How does a protein grip a surface made of exposed β-strands and studded with carboxylates? Acidic side chains are well solvated, so a partner that covers them must replace their water with charges or hydrogen bonds, while also fitting against the threonines and hydrophobic groups between them. This is the problem posed by our target, a DUF3244 domain-containing protein from Bacteroidales.

Target sequence: MKKNKGERPRMPAMITVDCWYGNGELSIEFRDPEGECDITVTDTATGFTVTDTFDSTLPYTIYIGTPQSATITLSTEEGNTYYGEIH

The starting binder, a nanobody: QVQLVESGGGLVQAGGSLRLSCAASGSVSSNSRRGWYRQAPGKQRELVATIQGERPPGYADSVKGRFTISRDNAKNTVYLQMNSLKPEDTAVYYCRHIEIGIGDYDRYWGQGTQVTVSS

Computed backbone of the complex, before any changes:
Amino acid sequence: MKKNKGERPRMPAMITVDCWYGNGELSIEFRDPEGECDITVTDTATGFTVTDTFDSTLPYTIYIGTPQSATITLSTEEGNTYYGEIH
Amino acid sequence: QVQLVESGGGLVQAGGSLRLSCAASGSVSSNSRRGWYRQAPGKQRELVATIQGERPPGYADSVKGRFTISRDNAKNTVYLQMNSLKPEDTAVYYCRHIEIGIGDYDRYWGQGTQVTVSS
């Protein structure tokens, strides 16, 4: 079950990135790979930030714990940026 | 700075095997990500395999079961064992290295090594 979805800041609304959050883990899958992707997850209450990079060809999972709320930013090699939130 | 040197490419008949090496010079971390990418003429560069720290290796579906990535930390070298090669595996194979710092990434490419699989 998806809890968050990415958004393309410069393209018409079309969901290209599937996001799932549960049991402290955030999972990301691209419907169409966009090369390397940088991920930033920020706990909005504390400012604590987790960063990583992965190849969007593969399903990606990262443990982020249980922040009360968080923002997710994905930046791809193709130049697209996706935003999401966890609450 | 990190410099990458690929070796082990060449010409091989279908069904054969090759082992690619990617040696890194300079200061590299144990948590760095190393990978192999390939690019055939007229095609986009694509991921083949990736390895990072103690995480399980990742493979593109097209090579699962045939290719194995491994790392020798003492030599700062990553290998790609390629078995059961097919003509579709013909490409220039590039080593990718990413140093993962706090809030930043230093990204490096090797110059590439040609793999040609004849039918």

Every structure and binding outcome described here is a computational prediction, not a measurement. Residues are numbered sequentially along each chain, without an antibody numbering scheme.

In the starting model, binder Arg33, Arg96 and Arg107 form salt bridges with target Glu36. Arg107 also reaches target Asp38, and binder Arg55 pairs with target Asp52. From the nanobody framework, Tyr37 hydrogen-bonds to target Glu36 and Asp55, while Leu47 lies against target Asp55, Thr57 and Leu58. Each round makes substitutions in the template, the best binder so far, which changes only when a variant beats it.

Round 1 makes T50L and Y105N. Thr50, in CDR2, grazes target Leu58; Tyr105, in CDR3, covers target Asp38, Asp52 and Thr53 and hydrogen-bonds to the Asp52 backbone. The variant is likely a poorer binder than the template. No reliable pose emerges. Asparagine may be too small to replace the ring's packing, though Leu50 could share the blame.

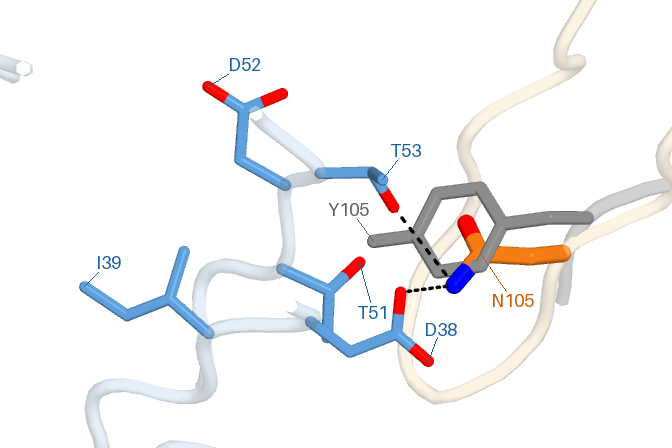
Y105N near target Asp38, Ile39, Thr51, Asp52 and Thr53, with the old side chain gray, the new one orange and target residues blue. The close-ups each come from a single predicted structure, whose polar contacts are dashed; only those that persist from model to model count as bonds in the text.

Round 2 combines R33I and R107K. Arg33, in CDR1, pairs with target Glu36, packs against Thr53 and Phe54, and hydrogen-bonds to the Thr53 backbone; Arg107, in CDR3, bridges Glu36 and Asp38. Introduced into this binder, the pair is a large predicted setback. The binder cannot be placed with confidence. Isoleucine removes a charge, and lysine may span two carboxylates less well than a guanidinium does.

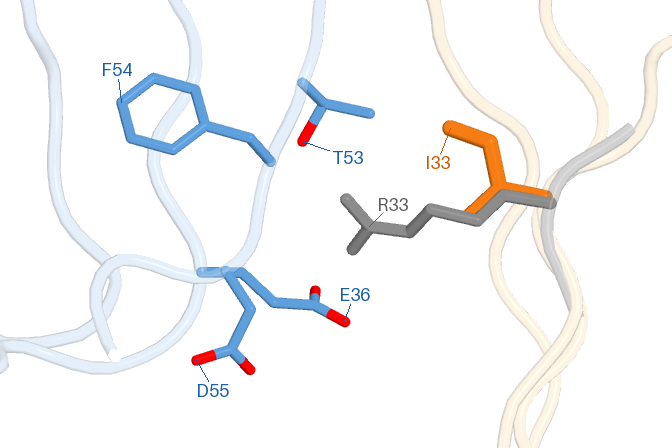
R33I overlaid on the template's pose, with target Glu36, Thr53, Phe54 and Asp55.

Round 3 tries R33N with I100L, in CDR3, where Ile100 only brushes target Asp52 and Thr53. Were the binder to take on both, the expected result would be a large loss of binding. The pose is again uncertain. Asparagine can donate hydrogen bonds, but probably lacks the reach and charge that Arg33 offers target Glu36.

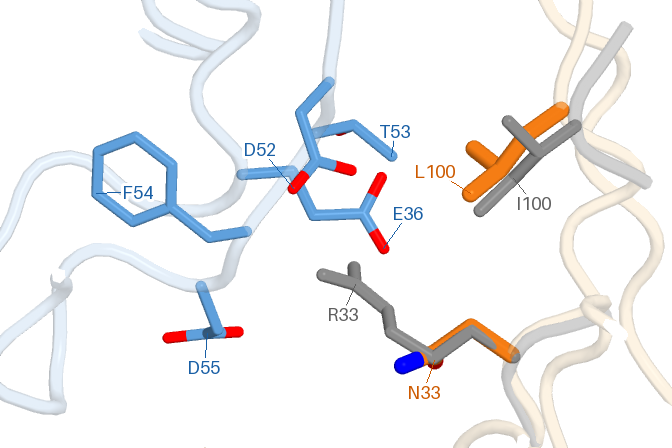
R33N and I100L overlaid on the template's pose, with target Glu36 and Asp52 through Asp55.

Round 4 brings Q52H and Y105I. Binder Gln52, in CDR2, lightly touches target Asp52, which Tyr105 also contacts. This is likely a better binder than the template. His52 remains peripheral, while Ile105 packs on target Asp38 and Thr51, without tyrosine's backbone hydrogen bond. Binder Ile100 settles onto target Thr53, and Leu47 leaves Thr57. A compact hydrophobe may let CDR3 sit more snugly on the strands, although neither substitution is isolated. Both enter the template.

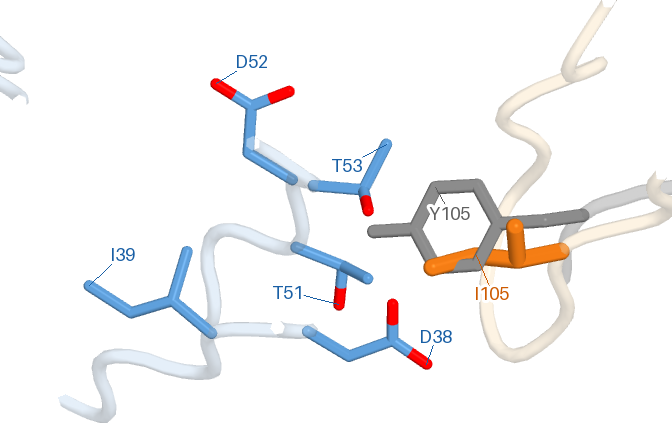
Y105I with target Asp38, Ile39, Thr51, Asp52 and Thr53.

Round 5 makes R33Y and R55N, replacing arginines that pair with target Glu36 and Asp52, respectively. The prediction is a major setback for binding. No dependable pose is found, plausibly because two neutral side chains cannot compensate the acidic surface.

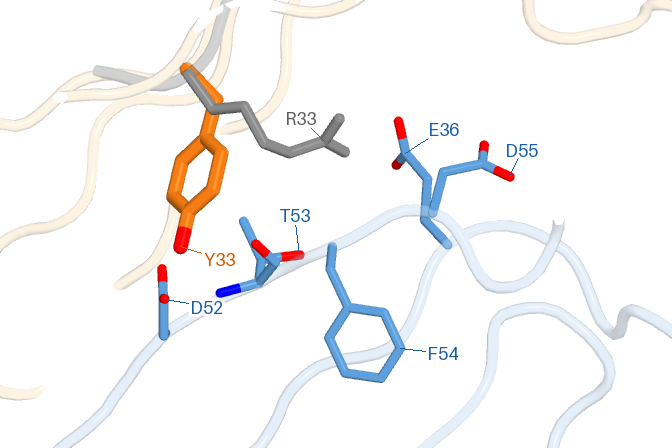
R33Y overlaid on the template's pose, with target Glu36 and Asp52 through Asp55.

Round 6 joins R33S to G58P. Arg33 contacts target Glu36, Thr53 and Phe54, while binder Gly58, in CDR2, skims target Leu58. With both, predicted binding would fall sharply. The placement is unresolved. Serine gives up charge and packing, and proline may strain a backbone suited to glycine.

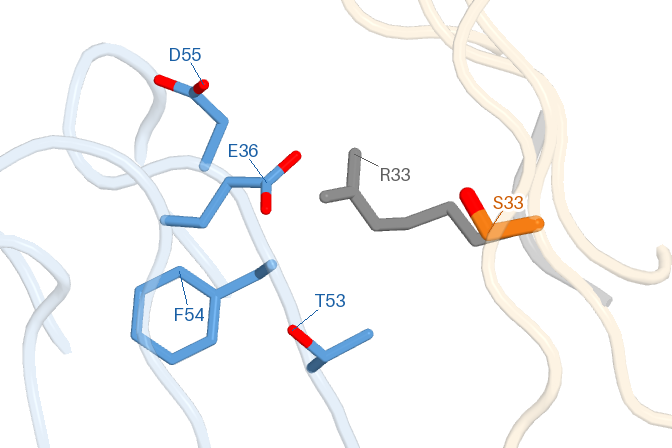
R33S overlaid on the template's pose, with target Glu36, Thr53, Phe54 and Asp55.

Round 7 tests R55Y and I105V. Binder Arg55, in CDR2, pairs with target Asp52, and Ile105 rests on target Asp38 and Thr51. The variant is likely a far poorer binder, and has no trustworthy pose. Either the missing charge or valine's shorter reach could be responsible.

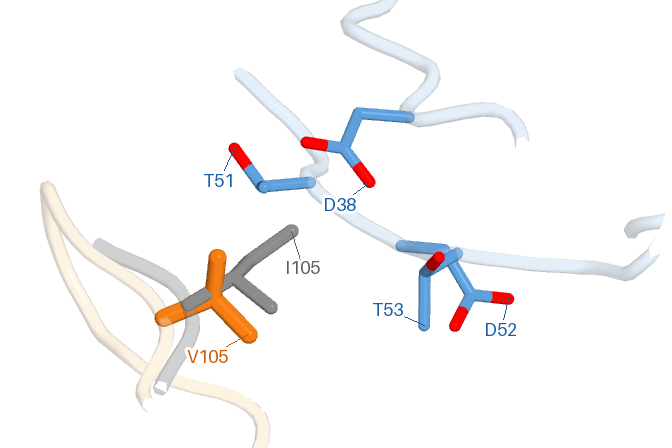
I105V overlaid on the template's pose, with target Asp38, Thr51, Asp52 and Thr53.

Round 8 introduces T50N, at the edge of target Leu58, and I105R, over target Asp38 and Thr51. Together they are a large predicted setback. The model settles on no convincing arrangement. An arginine beside an aspartate looks attractive, but binder Arg107 already serves Asp38, and this position may need nonpolar packing instead.

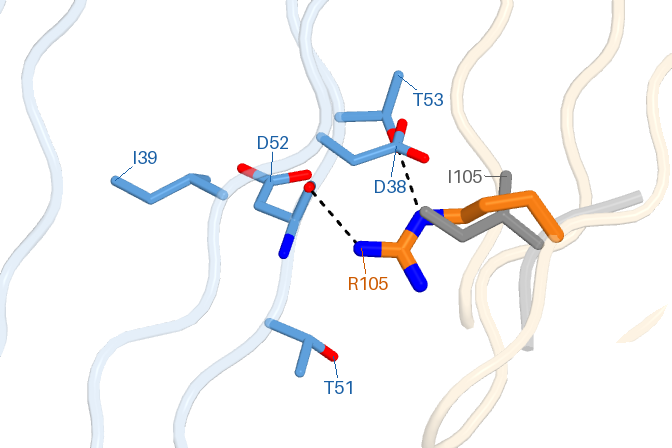
I105R with target Asp38, Ile39, Thr51, Asp52 and Thr53.

Round 9 makes R33Q and I100A, at the partner of target Glu36 and at an isoleucine that now packs on target Thr53. Adopting them would bring a steep loss of predicted binding. The docking is uncertain. Glutamine keeps some of arginine's length without its charge, and alanine probably leaves Thr53 less covered.

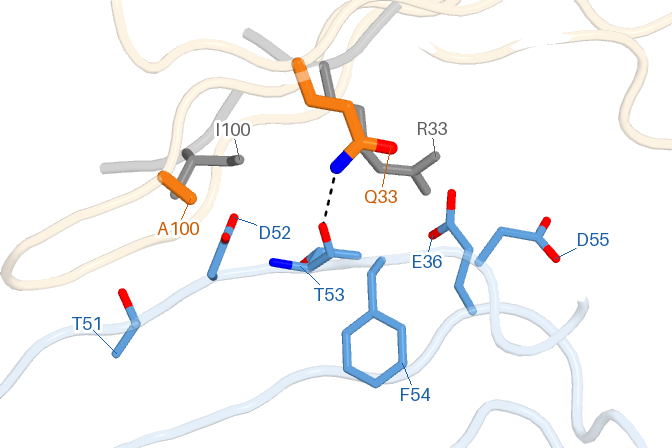
R33Q and I100A with target Glu36 and Thr51 through Asp55.

Round 10 replaces two CDR3 isoleucines through I100Y and I105P; the first lies on target Thr53, the second on Asp38 and Thr51. The result is likely much poorer than the template, with no credible pose. A bulky ring and a backbone-restricting proline could each disturb the loop's fit.

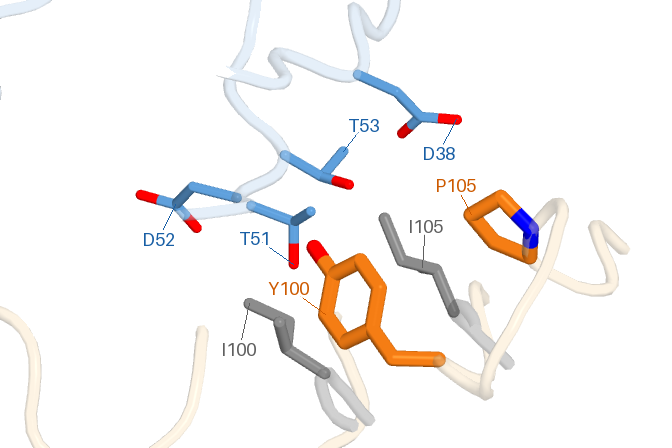
I100Y and I105P with target Asp38, Thr51, Asp52 and Thr53.

Round 11 pairs T50I, near target Leu58, with I105D, at the contact with target Asp38 and Thr51. This is computed to be a severe setback. No pose is well supported, and repulsion between the new carboxylate and target Asp38 is a reasonable suspect.

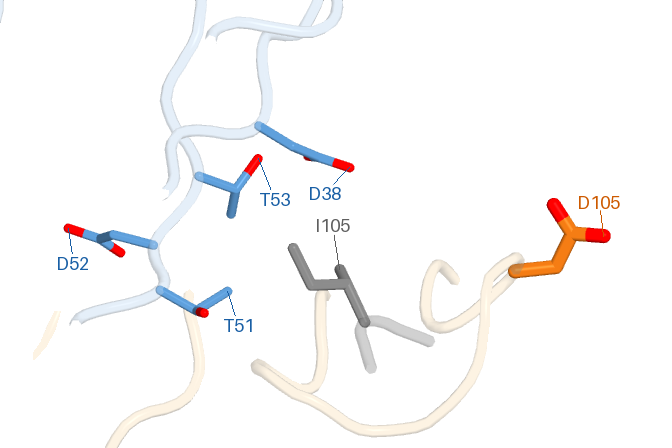
I105D overlaid on the template's pose, with target Asp38, Thr51, Asp52 and Thr53.

Round 12 makes R55K and R96N. Binder Arg55 pairs with target Asp52, and Arg96, in CDR3, with target Glu36. Taking on both would mean a large predicted loss of binding. Lys55 keeps its salt bridge and adds a hydrogen bond to the target Thr61 backbone, and binder Arg107 gains one to Thr53. Asn96, however, makes no lasting contact. Losing the Arg96 salt bridge is therefore the likelier cause.

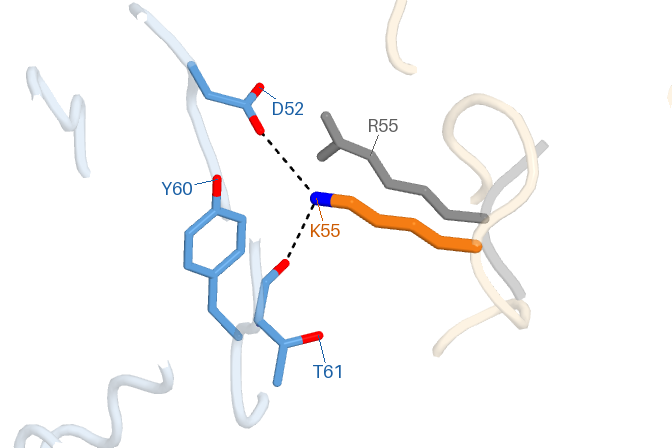
R55K with target Asp52, Tyr60 and Thr61.

Round 13 applies I100R and R107T. Ile100 packs on target Thr53, and Arg107 spans target Glu36 and Asp38. The variant is likely a far poorer binder. Its pose is undetermined, although its net charge is unchanged, which suggests that the placement of a charge matters more than the total.

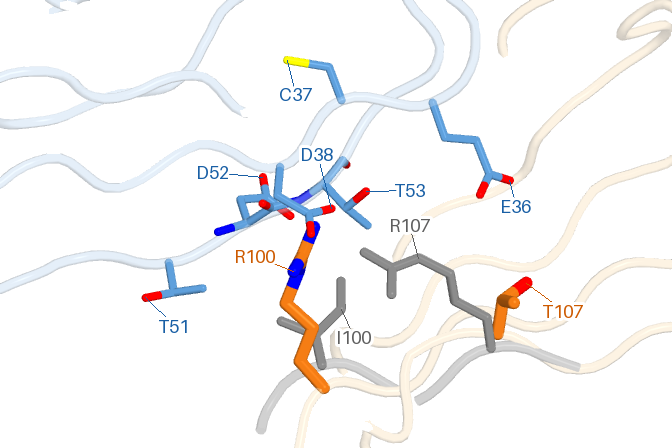
I100R and R107T overlaid on the template's pose, with target Glu36 through Asp38 and Thr51 through Thr53.

Round 14 makes G58Y and Y59R, at CDR2 residues that both lightly touch target Leu58. The pair is a major predicted setback. Binder Tyr58 does pack on that leucine, but Arg59 finds no stable partner and Arg33 loses its packing on target Thr53. These changes hardly explain so large a drop; altered CDR2 geometry is one possibility.

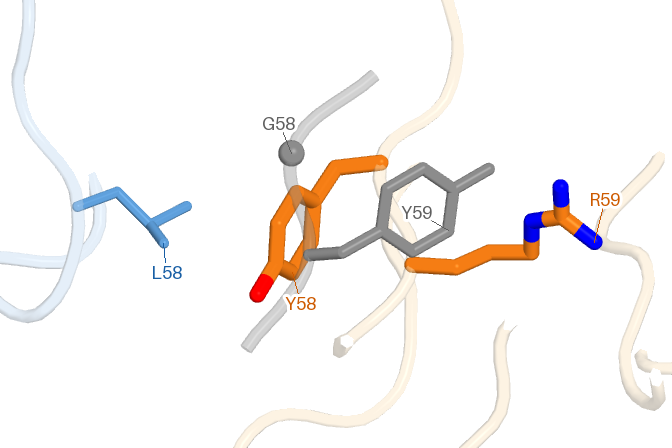
G58Y and Y59R with target Leu58.

Round 15 combines H52Q and I105V. Binder His52 grazes target Asp52, and Ile105 packs on Asp38 and Thr51. With these, predicted binding would drop greatly. Gln52 stays marginal, while Val105 rests on target Thr53 instead. Binder Arg33 trades packing on Thr53 for a hydrogen bond, Ile98 loses its packing there, and Tyr37 loses its hydrogen bond to target Glu36. One missing carbon at position 105 may shift the fit, but the return to glutamine could also contribute.

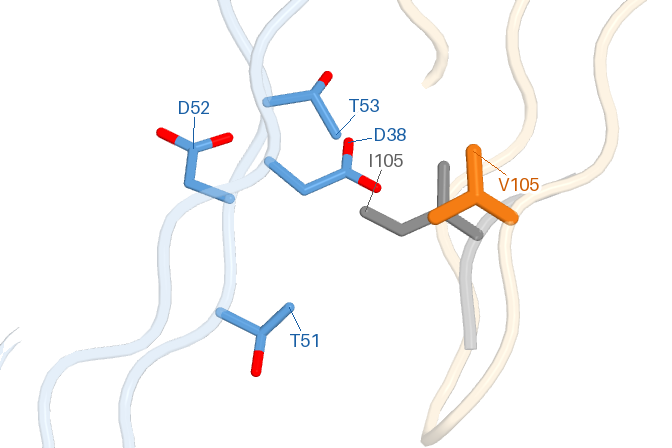
I105V with target Asp38, Thr51, Asp52 and Thr53.

Round 16 introduces E54D and I98K. Binder Glu54, in CDR2, has no persistent target contact, while Ile98, in CDR3, packs on target Thr53. This variant is likely a better binder than the template. Binder Asp54 also stays off the target, but Lys98 packs on Glu36 and Thr53, forming a salt bridge with the former and a hydrogen bond with the latter. Arg33 switches its salt bridge from Glu36 to Asp52 and leaves Phe54, and Ile100 extends onto target Thr51 and Asp52. Lysine plausibly suits the spot because its methylenes preserve packing while its tip adds charge, though Asp54 might help indirectly. Both substitutions are carried forward.

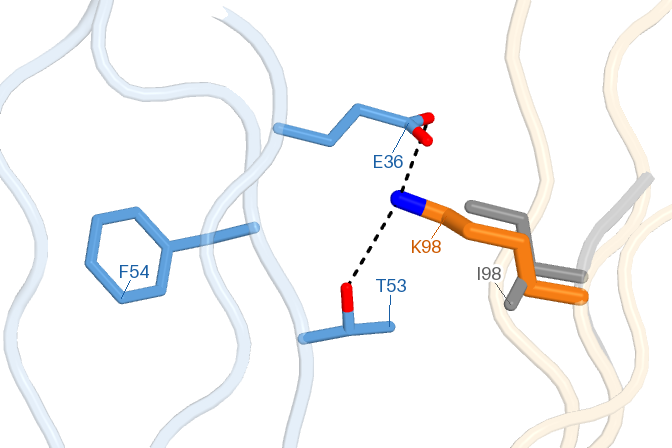
I98K with target Glu36, Thr53 and Phe54.

Round 17 makes H52K and K98V. Binder His52 brushes target Asp52 and Thr53, and Lys98 engages Glu36 and Thr53. Together they are a predicted setback. Lys52 packs and pairs with target Asp52, while Arg33 loses that salt bridge and regains Phe54. Val98 only skims Glu36 and Thr53. The new lysine seems merely to replace an existing partner of Asp52, leaving the losses at position 98 unpaid.

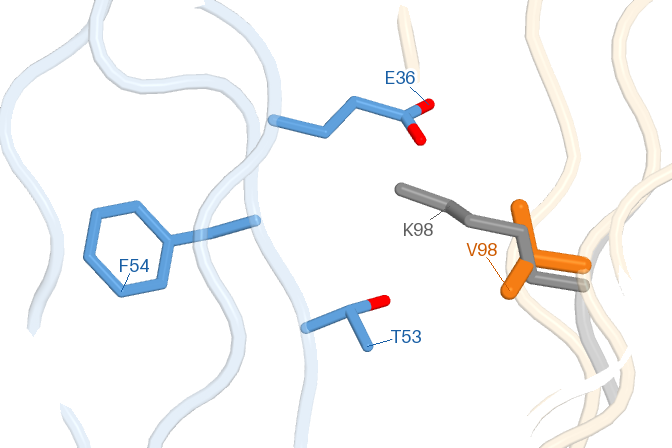
K98V with target Glu36, Thr53 and Phe54.

Round 18 tries R33L and Y59W. Arg33 now pairs with target Asp52 and packs on Thr53, while Tyr59 borders target Leu58. The expected result would be a large loss of binding. No reliable pose remains. Leucine offers packing without charge, consistent with a need for arginine here, though tryptophan's bulk may also interfere.

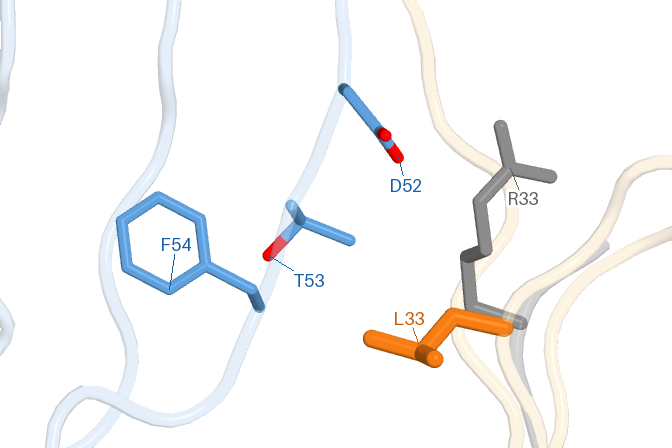
R33L overlaid on the template's pose, with target Asp52, Thr53 and Phe54.

Round 19 makes T50V and Y59H, at two residues in light contact with target Leu58. The variant is likely far poorer than the template. The binder shifts: Val50 grazes target Glu36, His59 has no steady contact, and Arg33 moves from Asp52 to Glu36. Binder Tyr37 and Leu47 both release target Asp55, and Tyr37 hydrogen-bonds to target Glu77. These peripheral CDR2 residues may help position the framework.

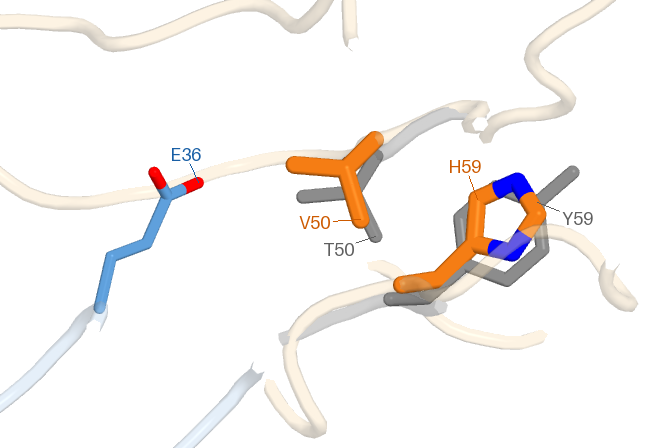
T50V and Y59H with target Glu36, the old binder overlaid on the new pose.

The best design overall is the round 16 template, carrying Q52H, E54D, I98K and Y105I. It is predicted to bind far better than the start, with moderate confidence in the modelled interface.

Final sequence: QVQLVESGGGLVQAGGSLRLSCAASGSVSSNSRRGWYRQAPGKQRELVATIHGDRPPGYADSVKGRFTISRDNAKNTVYLQMNSLKPEDTAVYYCRHKEIGIGDIDRYWGQGTQVTVSS

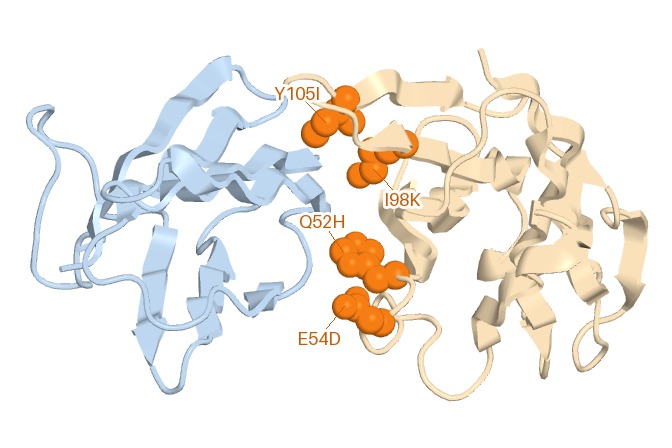
The final complex, with the target pale blue, the binder pale orange and side chains that differ from the start as orange spheres.

What does this target want? The predictions favor long cationic side chains placed at particular carboxylates: binder Arg96 and Lys98 at target Glu36, Arg107 at Asp38, and Arg33 at Asp52. Beside these, they favor isoleucine at binder position 100, covering target Thr51 through Thr53, and at 105, against Asp38 and Thr53. Framework Tyr37 supplies hydrogen bonds to target Glu36 and Asp55, and Leu47 packs on Asp55 and Leu58. Binder Arg55 ends up against target Tyr60, hydrogen-bonded to the Thr61 backbone.

Because substitutions come in pairs, individual assignments remain inferences. Even so, the predictions argue against neutralizing Arg33, every replacement of which accompanies loss of a reliable pose, and against removing the other interface arginines. They also disfavor charged or smaller residues at 100 and 105, and changes to binder Thr50, Gly58 and Tyr59, however light their contacts appear. The favored binder aims each positive charge at an acidic partner and keeps close nonpolar packing over the threonines between them.